Editing a minibinder against an IS200/IS605 family transposase

The target was an IS200/IS605 family transposase from Gammaproteobacteria.

Target sequence: MPQSLSSVSIHLVFSIKNREPLLRDTDIRKEMHAFLGGVSKKLQCPPIIVGGMEDHVHLLCQLGRTVSQADWVKELKRVSSIWVKQRTPDLATFSWQNGYGAFSVSASHSDSVRKYIAEQEAHHKNRSFQDEYRVLLRKHGMEWDERYVWE

Starting binder sequence: MEEKTDIPLRFASMEDGYFFVMELTDQIGTVLVEIQPDPDNEGGVIVTVHVPTRFADLVRRMYDLFIELRR

Backbone model:
Amino acid sequence: MPQSLSSVSIHLVFSIKNREPLLRDTDIRKEMHAFLGGVSKKLQCPPIIVGGMEDHVHLLCQLGRTVSQADWVKELKRVSSIWVKQRTPDLATFSWQNGYGAFSVSASHSDSVRKYIAEQEAHHKNRSFQDEYRVLLRKHGMEWDERYVWE
Amino acid sequence: MEEKTDIPLRFASMEDGYFFVMELTDQIGTVLVEIQPDPDNEGGVIVTVHVPTRFADLVRRMYDLFIELRR
């Protein structure tokens, strides 16, 4: 008899500062995904899958009960930034963007999220739309603002 | 105590929903989100963003522009 254990699955998304495509090298990208997964596991937030593209990462994890979501994300960003800067001189200026998206994922939707993350590179064909949208936001005065306060 | 608002937004794909939320995080910082399949649109999703009420107009304007461009 399966029982619903009190576990929470979180889909976490965060970007490299200014959306710079610093993870274009696929070997380094795969190493970053593995590194983030390992850190998350050590934080008792075992990964289901980690993926992403050249400018952002996706983590689907179970959120453990001994760490807050904010502390989990902070530690993920802190140690991965240190690691990747040491991995190659070309990434000495690597920095994550402040902020993240955290999506609560129902059990019924978890497999769809996992598949999306696994197939991320195949789905990344909307770059021109994304660039146009960013330009449109700037035209309407909705540009990135340095006064953002992290909460 | 800061008042929060839930804003449900429909997207034709998970990719669009995630991209919109990433853009929103660039504007206002951390965004808490619930995502679920859209029962009225195969492949679509309903993304419900949970944001301080002071950002509700910004979210809706960003969404309107997104949908206009997607048209």
């Amino acid at each position: 008899m399966p029982q619903s254990l009190s576990s929470v699955s979180i889909h976490l998304v965060f970007s490299i500062k200014n959306r710079e495509p610093l993870l274009r090298d696929t070997d380094i990208r795969k190493e970053m995904h593995a590194f983030l997964g390992g850190v998350s596991k050590k934080l008792q937030c075992p990964p289901i899958i980690v993926g992403g593209m050249e400018d952002h990462v996706h983590l689907l994890c179970q959120l453990g009960r001994t760490v807050s979501q904010a502390d989990w994300v902070k530690e993920l960003k802190r140690v991965s930034s240190i690691w990747v800067k040491q991995r190659t001189p070309d990434l000495a200026t690597f920095s994550w963007q402040n902020g993240y998206g955290a999506f609560s994922v129902s059990a019924s939707h978890s497999d769809s999220v996992r598949k999306y993350i696994a197939e991320q590179e195949a789905h990344h064909k909307n770059r021109s739309f994304q660039d146009e949208y960013r330009v449109l936001l700037r035209k309407h005065g909705m540009e990135w603002d340095e006064r953002y306060v992290w909460e | 105590m800061e008042e929060k608002t839930d804003i449900p937004l429909r997207f034709a794909s998970m990719e669009d929903g995630y991209f919109f939320v990433m853009e929103l995080t660039d504007q206002i910082g951390t965004v808490l989100v619930e995502i679920q399949p859209d029962p009225d649109n195969e492949g679509g999703v309903i993304v419900t963003v949970h944001v301080p009420t002071r950002f509700a107009d910004l979210v809706r304007r960003m969404y309107d522009l997104f949908i206009e461009l997607r048209r």

All structures and outcomes here were computed predictions, not measurements.

1. The first mutant applied M62→L and R70→Y to the starting binder, the initial incumbent. Binder M62 touched target L137 and made a backbone hydrogen bond to Y133, while binder R70 lay against target F129. For binding, the pair was predicted to be detrimental, and it was dropped. The mutant could not be placed reliably on the target, so no contacts explained the loss.

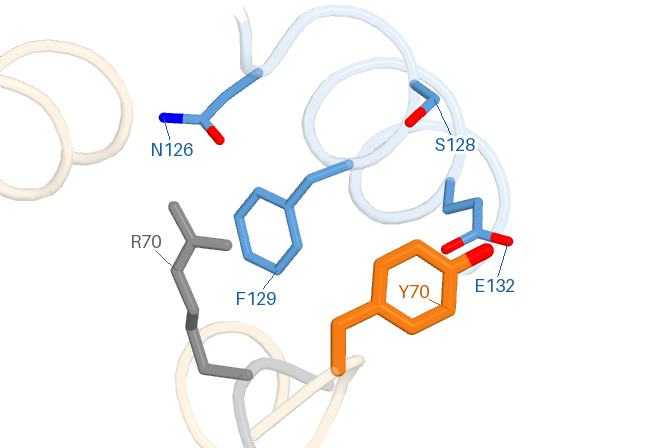
R70→Y overlaid on the incumbent's pose, with the old side chain gray, the new one orange, and target N126, F129 and E132 blue. Each close-up shows one of several predicted models, with close polar atoms joined by dashes; the text follows the consensus of the predictions, so the two can differ.

2. D16→N, F20→N and F66→W came together. Binder D16 and F20 only grazed target N126 and Y133, respectively, whereas binder F66 rested on target F129 and Y133. The modelled outcome was a greatly destabilized complex, and the incumbent stayed. No dependable pose emerged. Tryptophan may have been too bulky, or losing F20 may have weakened the binder's fold.

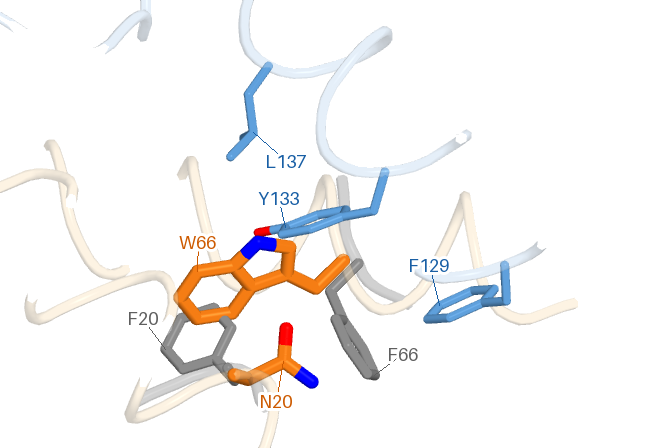
F66→W and F20→N overlaid on the incumbent's pose, beside target F129, Y133 and L137.

3. Y18→F was paired with Q36→E. Binder Y18 hydrogen-bonded to target H11 and packed among H11, H58, F103 and Y116; binder Q36 brushed target H109. The mutant showed essentially unchanged predicted binding and was not adopted. F18 kept the ring's packing without the hydrogen bond, and E36 made no lasting contact, suggesting that the tyrosine hydroxyl contributed little here.

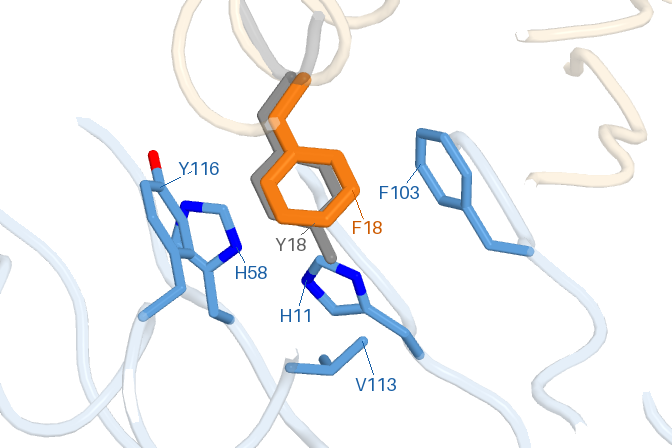
Y18→F among target H11, H58, F103 and Y116.

4. M14→S, F66→V and L69→I altered both binder helices. M14 had touched target S112, V113 and Y116; F66 and L69 shared target F129 and Y133, with L69 also reaching target E132. Seemingly, the mutant's predicted affinity was far lower than the incumbent's, and it was discarded. Its placement was uncertain, but shorter or differently branched side chains plausibly left both patches poorly covered.

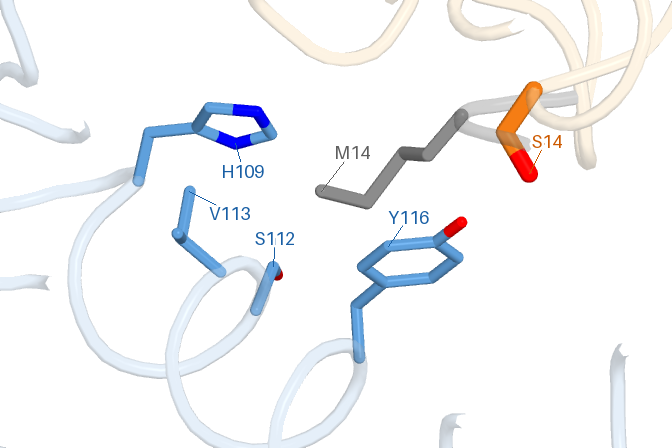
M14→S overlaid on the incumbent's pose, near target S112, V113 and Y116.

5. This mutant combined M14→Y, Q36→N and L65→E. Binder M14 sat against target S112, V113 and Y116, Q36 skimmed target H109, and L65 nestled against target L136, H140 and M142. The prediction flagged a possible large affinity loss, so the incumbent remained. No trustworthy pose was found. Burying glutamate's charge in a mostly nonpolar patch was a likely cost, though no edit was tested alone.

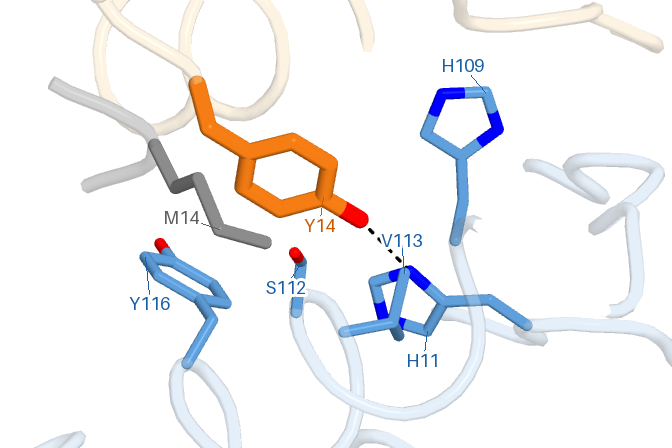
M14→Y near target H11, S112, V113 and Y116.

6. M62→A and F66→Q changed the binder residues that covered target L137, F129 and Y133. For binding, these edits were computed to be strongly detrimental, and neither was kept. The model settled on no clear arrangement. Probably a small alanine and a polar glutamine could not replace the hydrophobic surface removed.

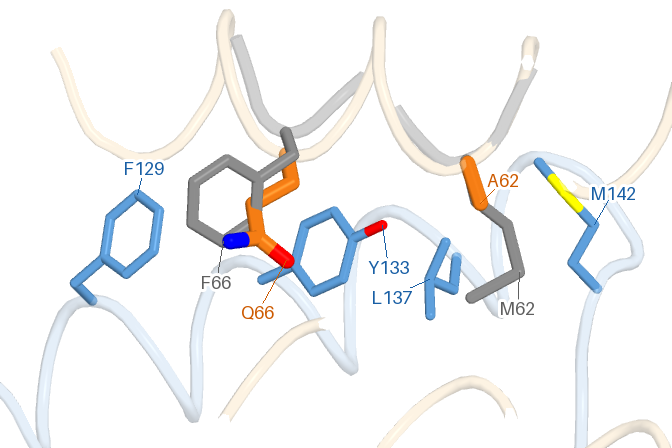
M62→A and F66→Q overlaid on the incumbent's pose, with target F129, Y133, L137 and M142.

7. Y18→V came with I28→V and A56→V. Of the old residues, only Y18 steadily touched the target, at H11, H58, F103 and Y116. The predicted outcome was a more stable complex, and this mutant became the incumbent. V18 retained target F103 and Y116, V28 grazed target W150, and V56 made no steady contact. The hydrogen bond to target H11 disappeared, as did one from binder E15 to target N126. The contacts therefore did not explain the gain.

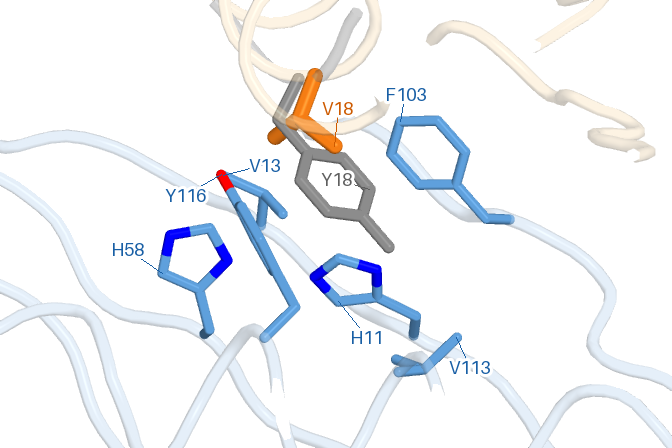
Y18→V among target H11, H58, F103 and Y116.

8. F19→Y, F55→Y and L58→I were made on the new incumbent, where F19 lay against target F129, Q130 and Y133, and both F55 and L58 met target W144. The mutant showed much poorer predicted binding and was set aside. Y19 lost target Y133, Y55 moved to target Y148, and I58 lost steady contact, although binder M14 gained target H109. Even these conservative edits apparently disturbed the fit against the target's aromatic rings.

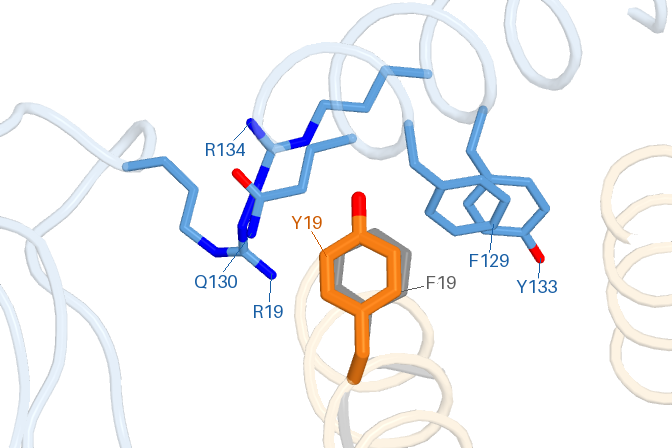
F19→Y beside target F129, Q130 and Y133.

9. F19→I was joined by L32→A. Binder F19 contacted target F129, Q130 and Y133, while L32 lightly touched target Q69 and A102. The mutant's computed affinity seemed far below that of the incumbent, which stayed. With no reliable pose, one could only infer that isoleucine substituted poorly for a flat ring, or that alanine weakened the binder's strand.

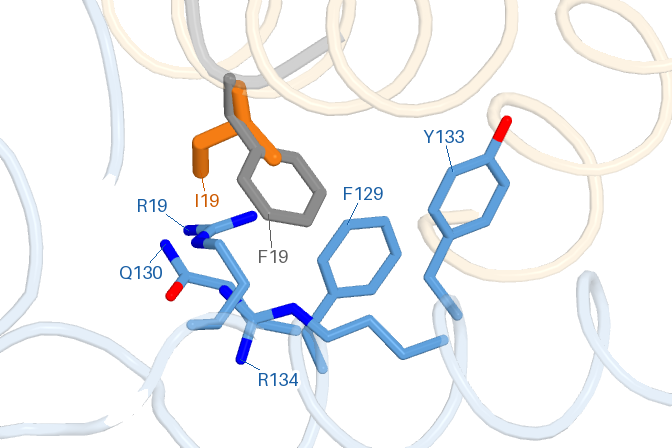
F19→I overlaid on the incumbent's pose, against target F129, Q130 and Y133.

10. R61→K, L65→I and F66→L all lay in the binder's second helix. R61 brushed target H140, L65 met target L136 and H140, and F66 covered target F129 and Y133. Modelling flagged a possible affinity loss, and the edits were rejected. Yet K61 packed against target H140 and M142, I65 added target Y133 and M142, and L66 kept both partners. The contacts did not account for the loss: touching more residues need not mean fitting better.

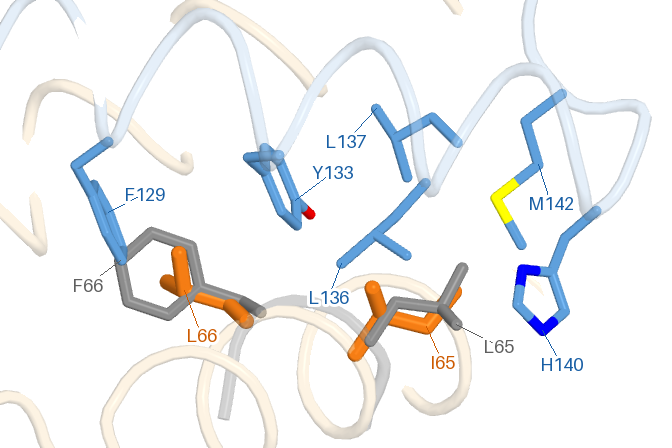
L65→I and F66→L with target F129, Y133, L136, H140 and M142.

11. E23→Q accompanied L32→D. Binder E23 formed salt bridges with target R19 and R134 and leaned on Y133; binder L32 skimmed target Q69 and A102. For binding, the pair was predicted to be severely detrimental, and it was dropped. The pose was unresolved. Neutral glutamine cannot form salt bridges and aspartate generally suits strands poorly, so either edit could have been responsible.

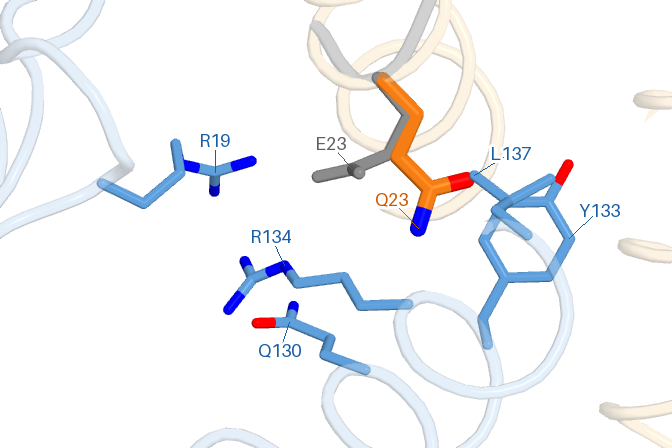
E23→Q overlaid on the incumbent's pose, near target R19, Y133 and R134.

12. The next edits were E15→D, V18→T and F66→Y. Binder E15 grazed target Y116 and K125, V18 touched target F103 and Y116, and F66 rested on target F129 and Y133. The computed outcome was a much less stable complex, leaving the incumbent in place. No convincing pose resulted. Adding hydroxyls at two hydrophobic contacts may have buried polar groups without partners.

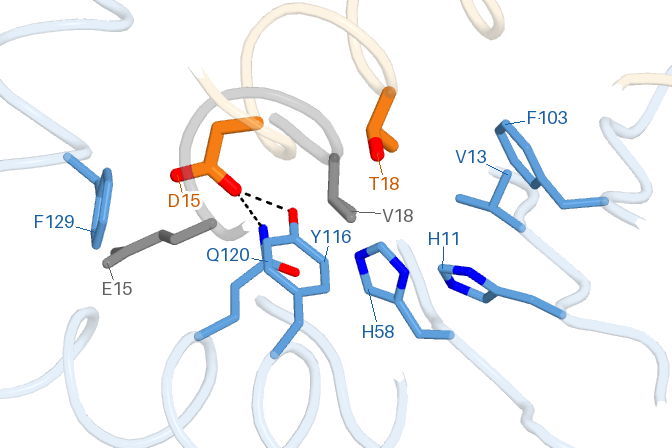
V18→T and E15→D near target H11, F103, Y116 and Q120.

13. T30→F, L58→M and M62→L replaced binder residues that packed against target Y100, W144 and L137, respectively. The mutant showed far poorer modelled binding and was not retained. Its contacts could not be assigned with confidence. M62→L had also appeared in mutant 1, hinting that the site preferred flexible, unbranched methionine, though neither mutant isolated that edit.

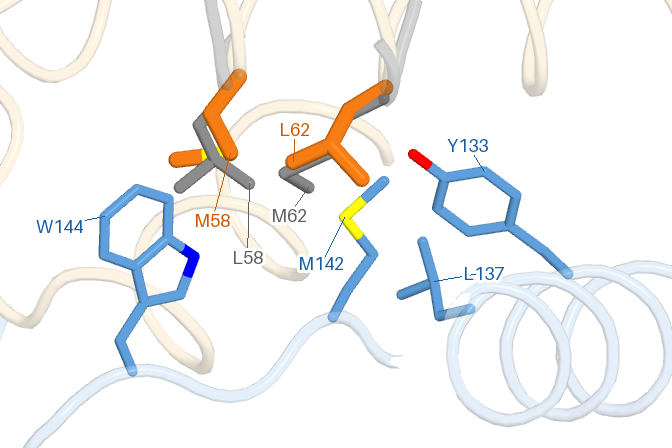
M62→L and L58→M beside target Y133, L137, M142 and W144.

14. M62→A, L65→N and L69→A changed one face of the binder's second helix, which had covered target F129, E132, Y133, L136, L137 and H140. Seemingly, the predicted affinity fell far below the incumbent's, and the mutant was abandoned. It had no well-defined placement, probably because much of the helix's hydrophobic ridge was gone.

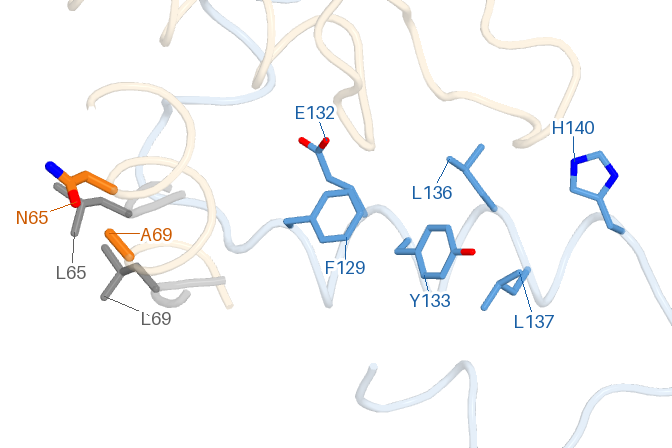
L65→N and L69→A facing target F129, E132, L136 and H140.

15. M14→Y returned, now with I35→V. Binder M14 touched target V113 and Y116, and I35 touched target F103. The prediction flagged a possible affinity gain, and both edits entered the incumbent. Y14 kept methionine's partners, added target F103 and hydrogen-bonded to target H11, while V35 still met F103. Binder V18 now reached H11 too, and binder E15 regained its bond to target N126. Unlike mutant 5, this one kept L65 and had a small residue at position 18, which may have left room for tyrosine.

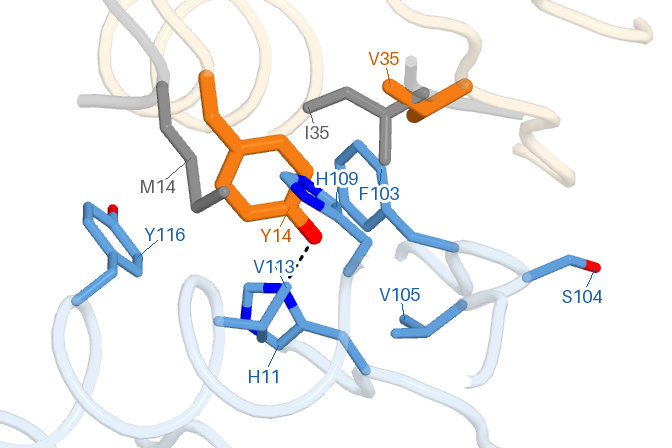
M14→Y and I35→V with target H11, F103, V113 and Y116.

16. G29→P was combined with R70→Y. In a binder loop, G29 brushed target G99 and Y100; in the second helix, R70 lay on target F129. For binding, the combination was expected to be highly detrimental, and it was discarded. No credible pose was obtained. Proline may have prevented a backbone shape that glycine allowed, though tyrosine could also have contributed.

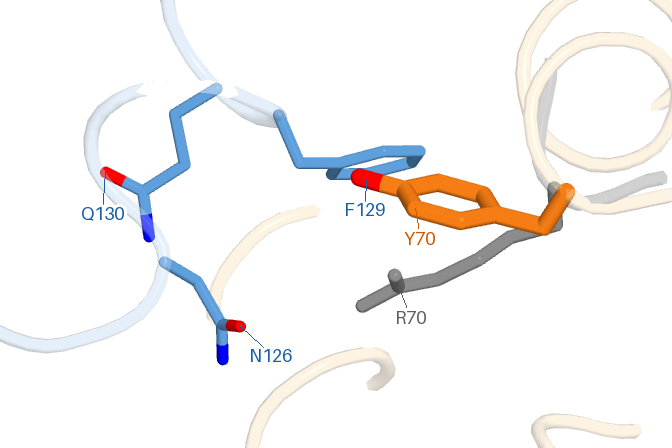
R70→Y overlaid on the incumbent's pose, near target N126, F129 and Q130.

17. R70→Y was next paired with T30→S. Binder T30 rested against target Y100, and R70 against target F129. The predicted outcome was a sharply destabilized complex, so the incumbent stood. Placement was again uncertain. All three mutants carrying R70→Y had lost ground, casting suspicion on it without clearing its companions.

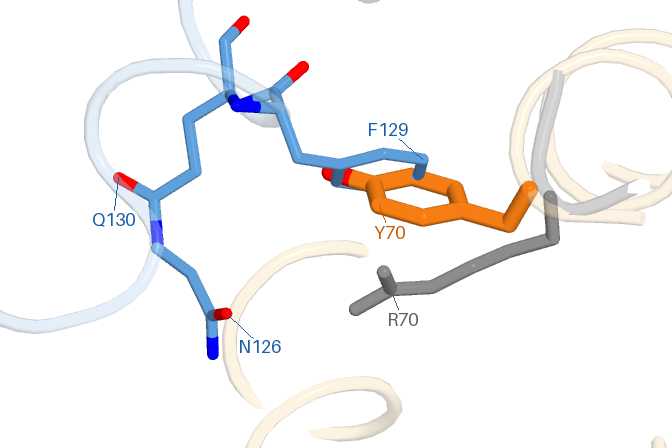
R70→Y superimposed on the incumbent's pose, with target N126, F129 and Q130.

18. D26→E, Q27→R and L32→N were made together. Binder D26 formed a salt bridge with target R19 and a hydrogen bond with target Q97. Binder Q27 grazed target M142 and W144, and L32 skimmed target Q69, Y100 and A102. The mutant showed better predicted binding and became the incumbent. E26 kept the bridge and packed against R19 but lost the Q97 bond. R27 formed a salt bridge with target E143 and hydrogen-bonded to the backbone of target M142, while N32 hydrogen-bonded to target Q69. Elsewhere, binder F55 gained target Y148, and binder M22 lost its backbone bond to R19. Turning glancing contacts into matched polar pairs probably helped, although no single edit could be credited.

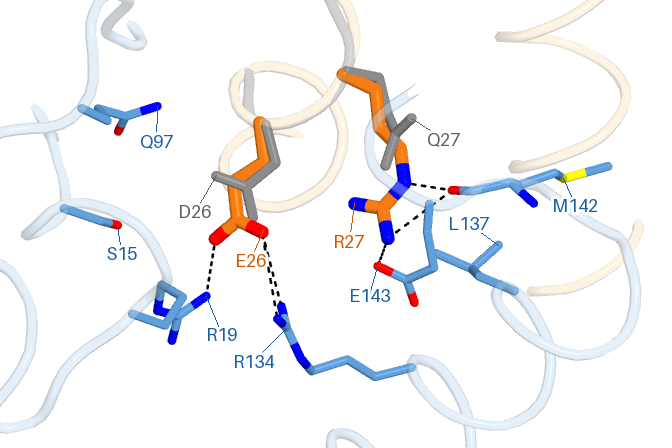
D26→E and Q27→R with target R19, Q97, M142 and E143.

Mutant 18 was the best design overall, with a confidently modelled interface and far better predicted binding than the start. It carried M14→Y, Y18→V, D26→E, Q27→R, I28→V, L32→N, I35→V and A56→V.

Final binder sequence: MEEKTDIPLRFASYEDGVFFVMELTERVGTVNVEVQPDPDNEGGVIVTVHVPTRFVDLVRRMYDLFIELRR

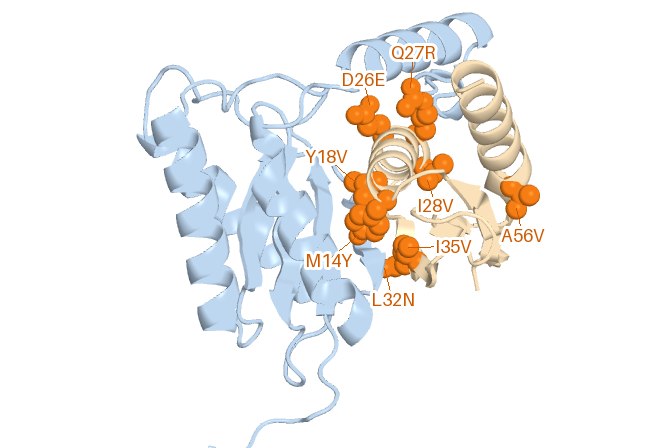
The whole final complex, with the target pale blue, the binder pale orange, and side chains that differ from the start as orange spheres.

The predictions favored a binder that covered two largely hydrophobic target patches. Around target H11, F103 and Y116, the preferred combination was a hydrogen-bonding tyrosine at binder position 14 and a small, nonpolar valine at 18. Beside them, binder V31 and V33 paired backbone to backbone with target Y100, A102 and S104, although neither valine was tested. Around target F129, Y133, L136 and L137, the best design kept phenylalanines at binder positions 19 and 66, methionine at 62, and leucines at 65 and 69.

Around these patches, the predictions favored complementary polar groups on the binder: acids at 23 and 26 for target R19, with 23 also reaching R134, arginine at 27 for target E143, and asparagine at 32 for target Q69. They disfavored mutants that shrank, reshaped or added polarity to the side chains covering the second patch, neutralized binder E23, altered the binder loop at 29 or 30, or put tyrosine at 70. Because every mutant carried several edits, these preferences were best supported as combinations.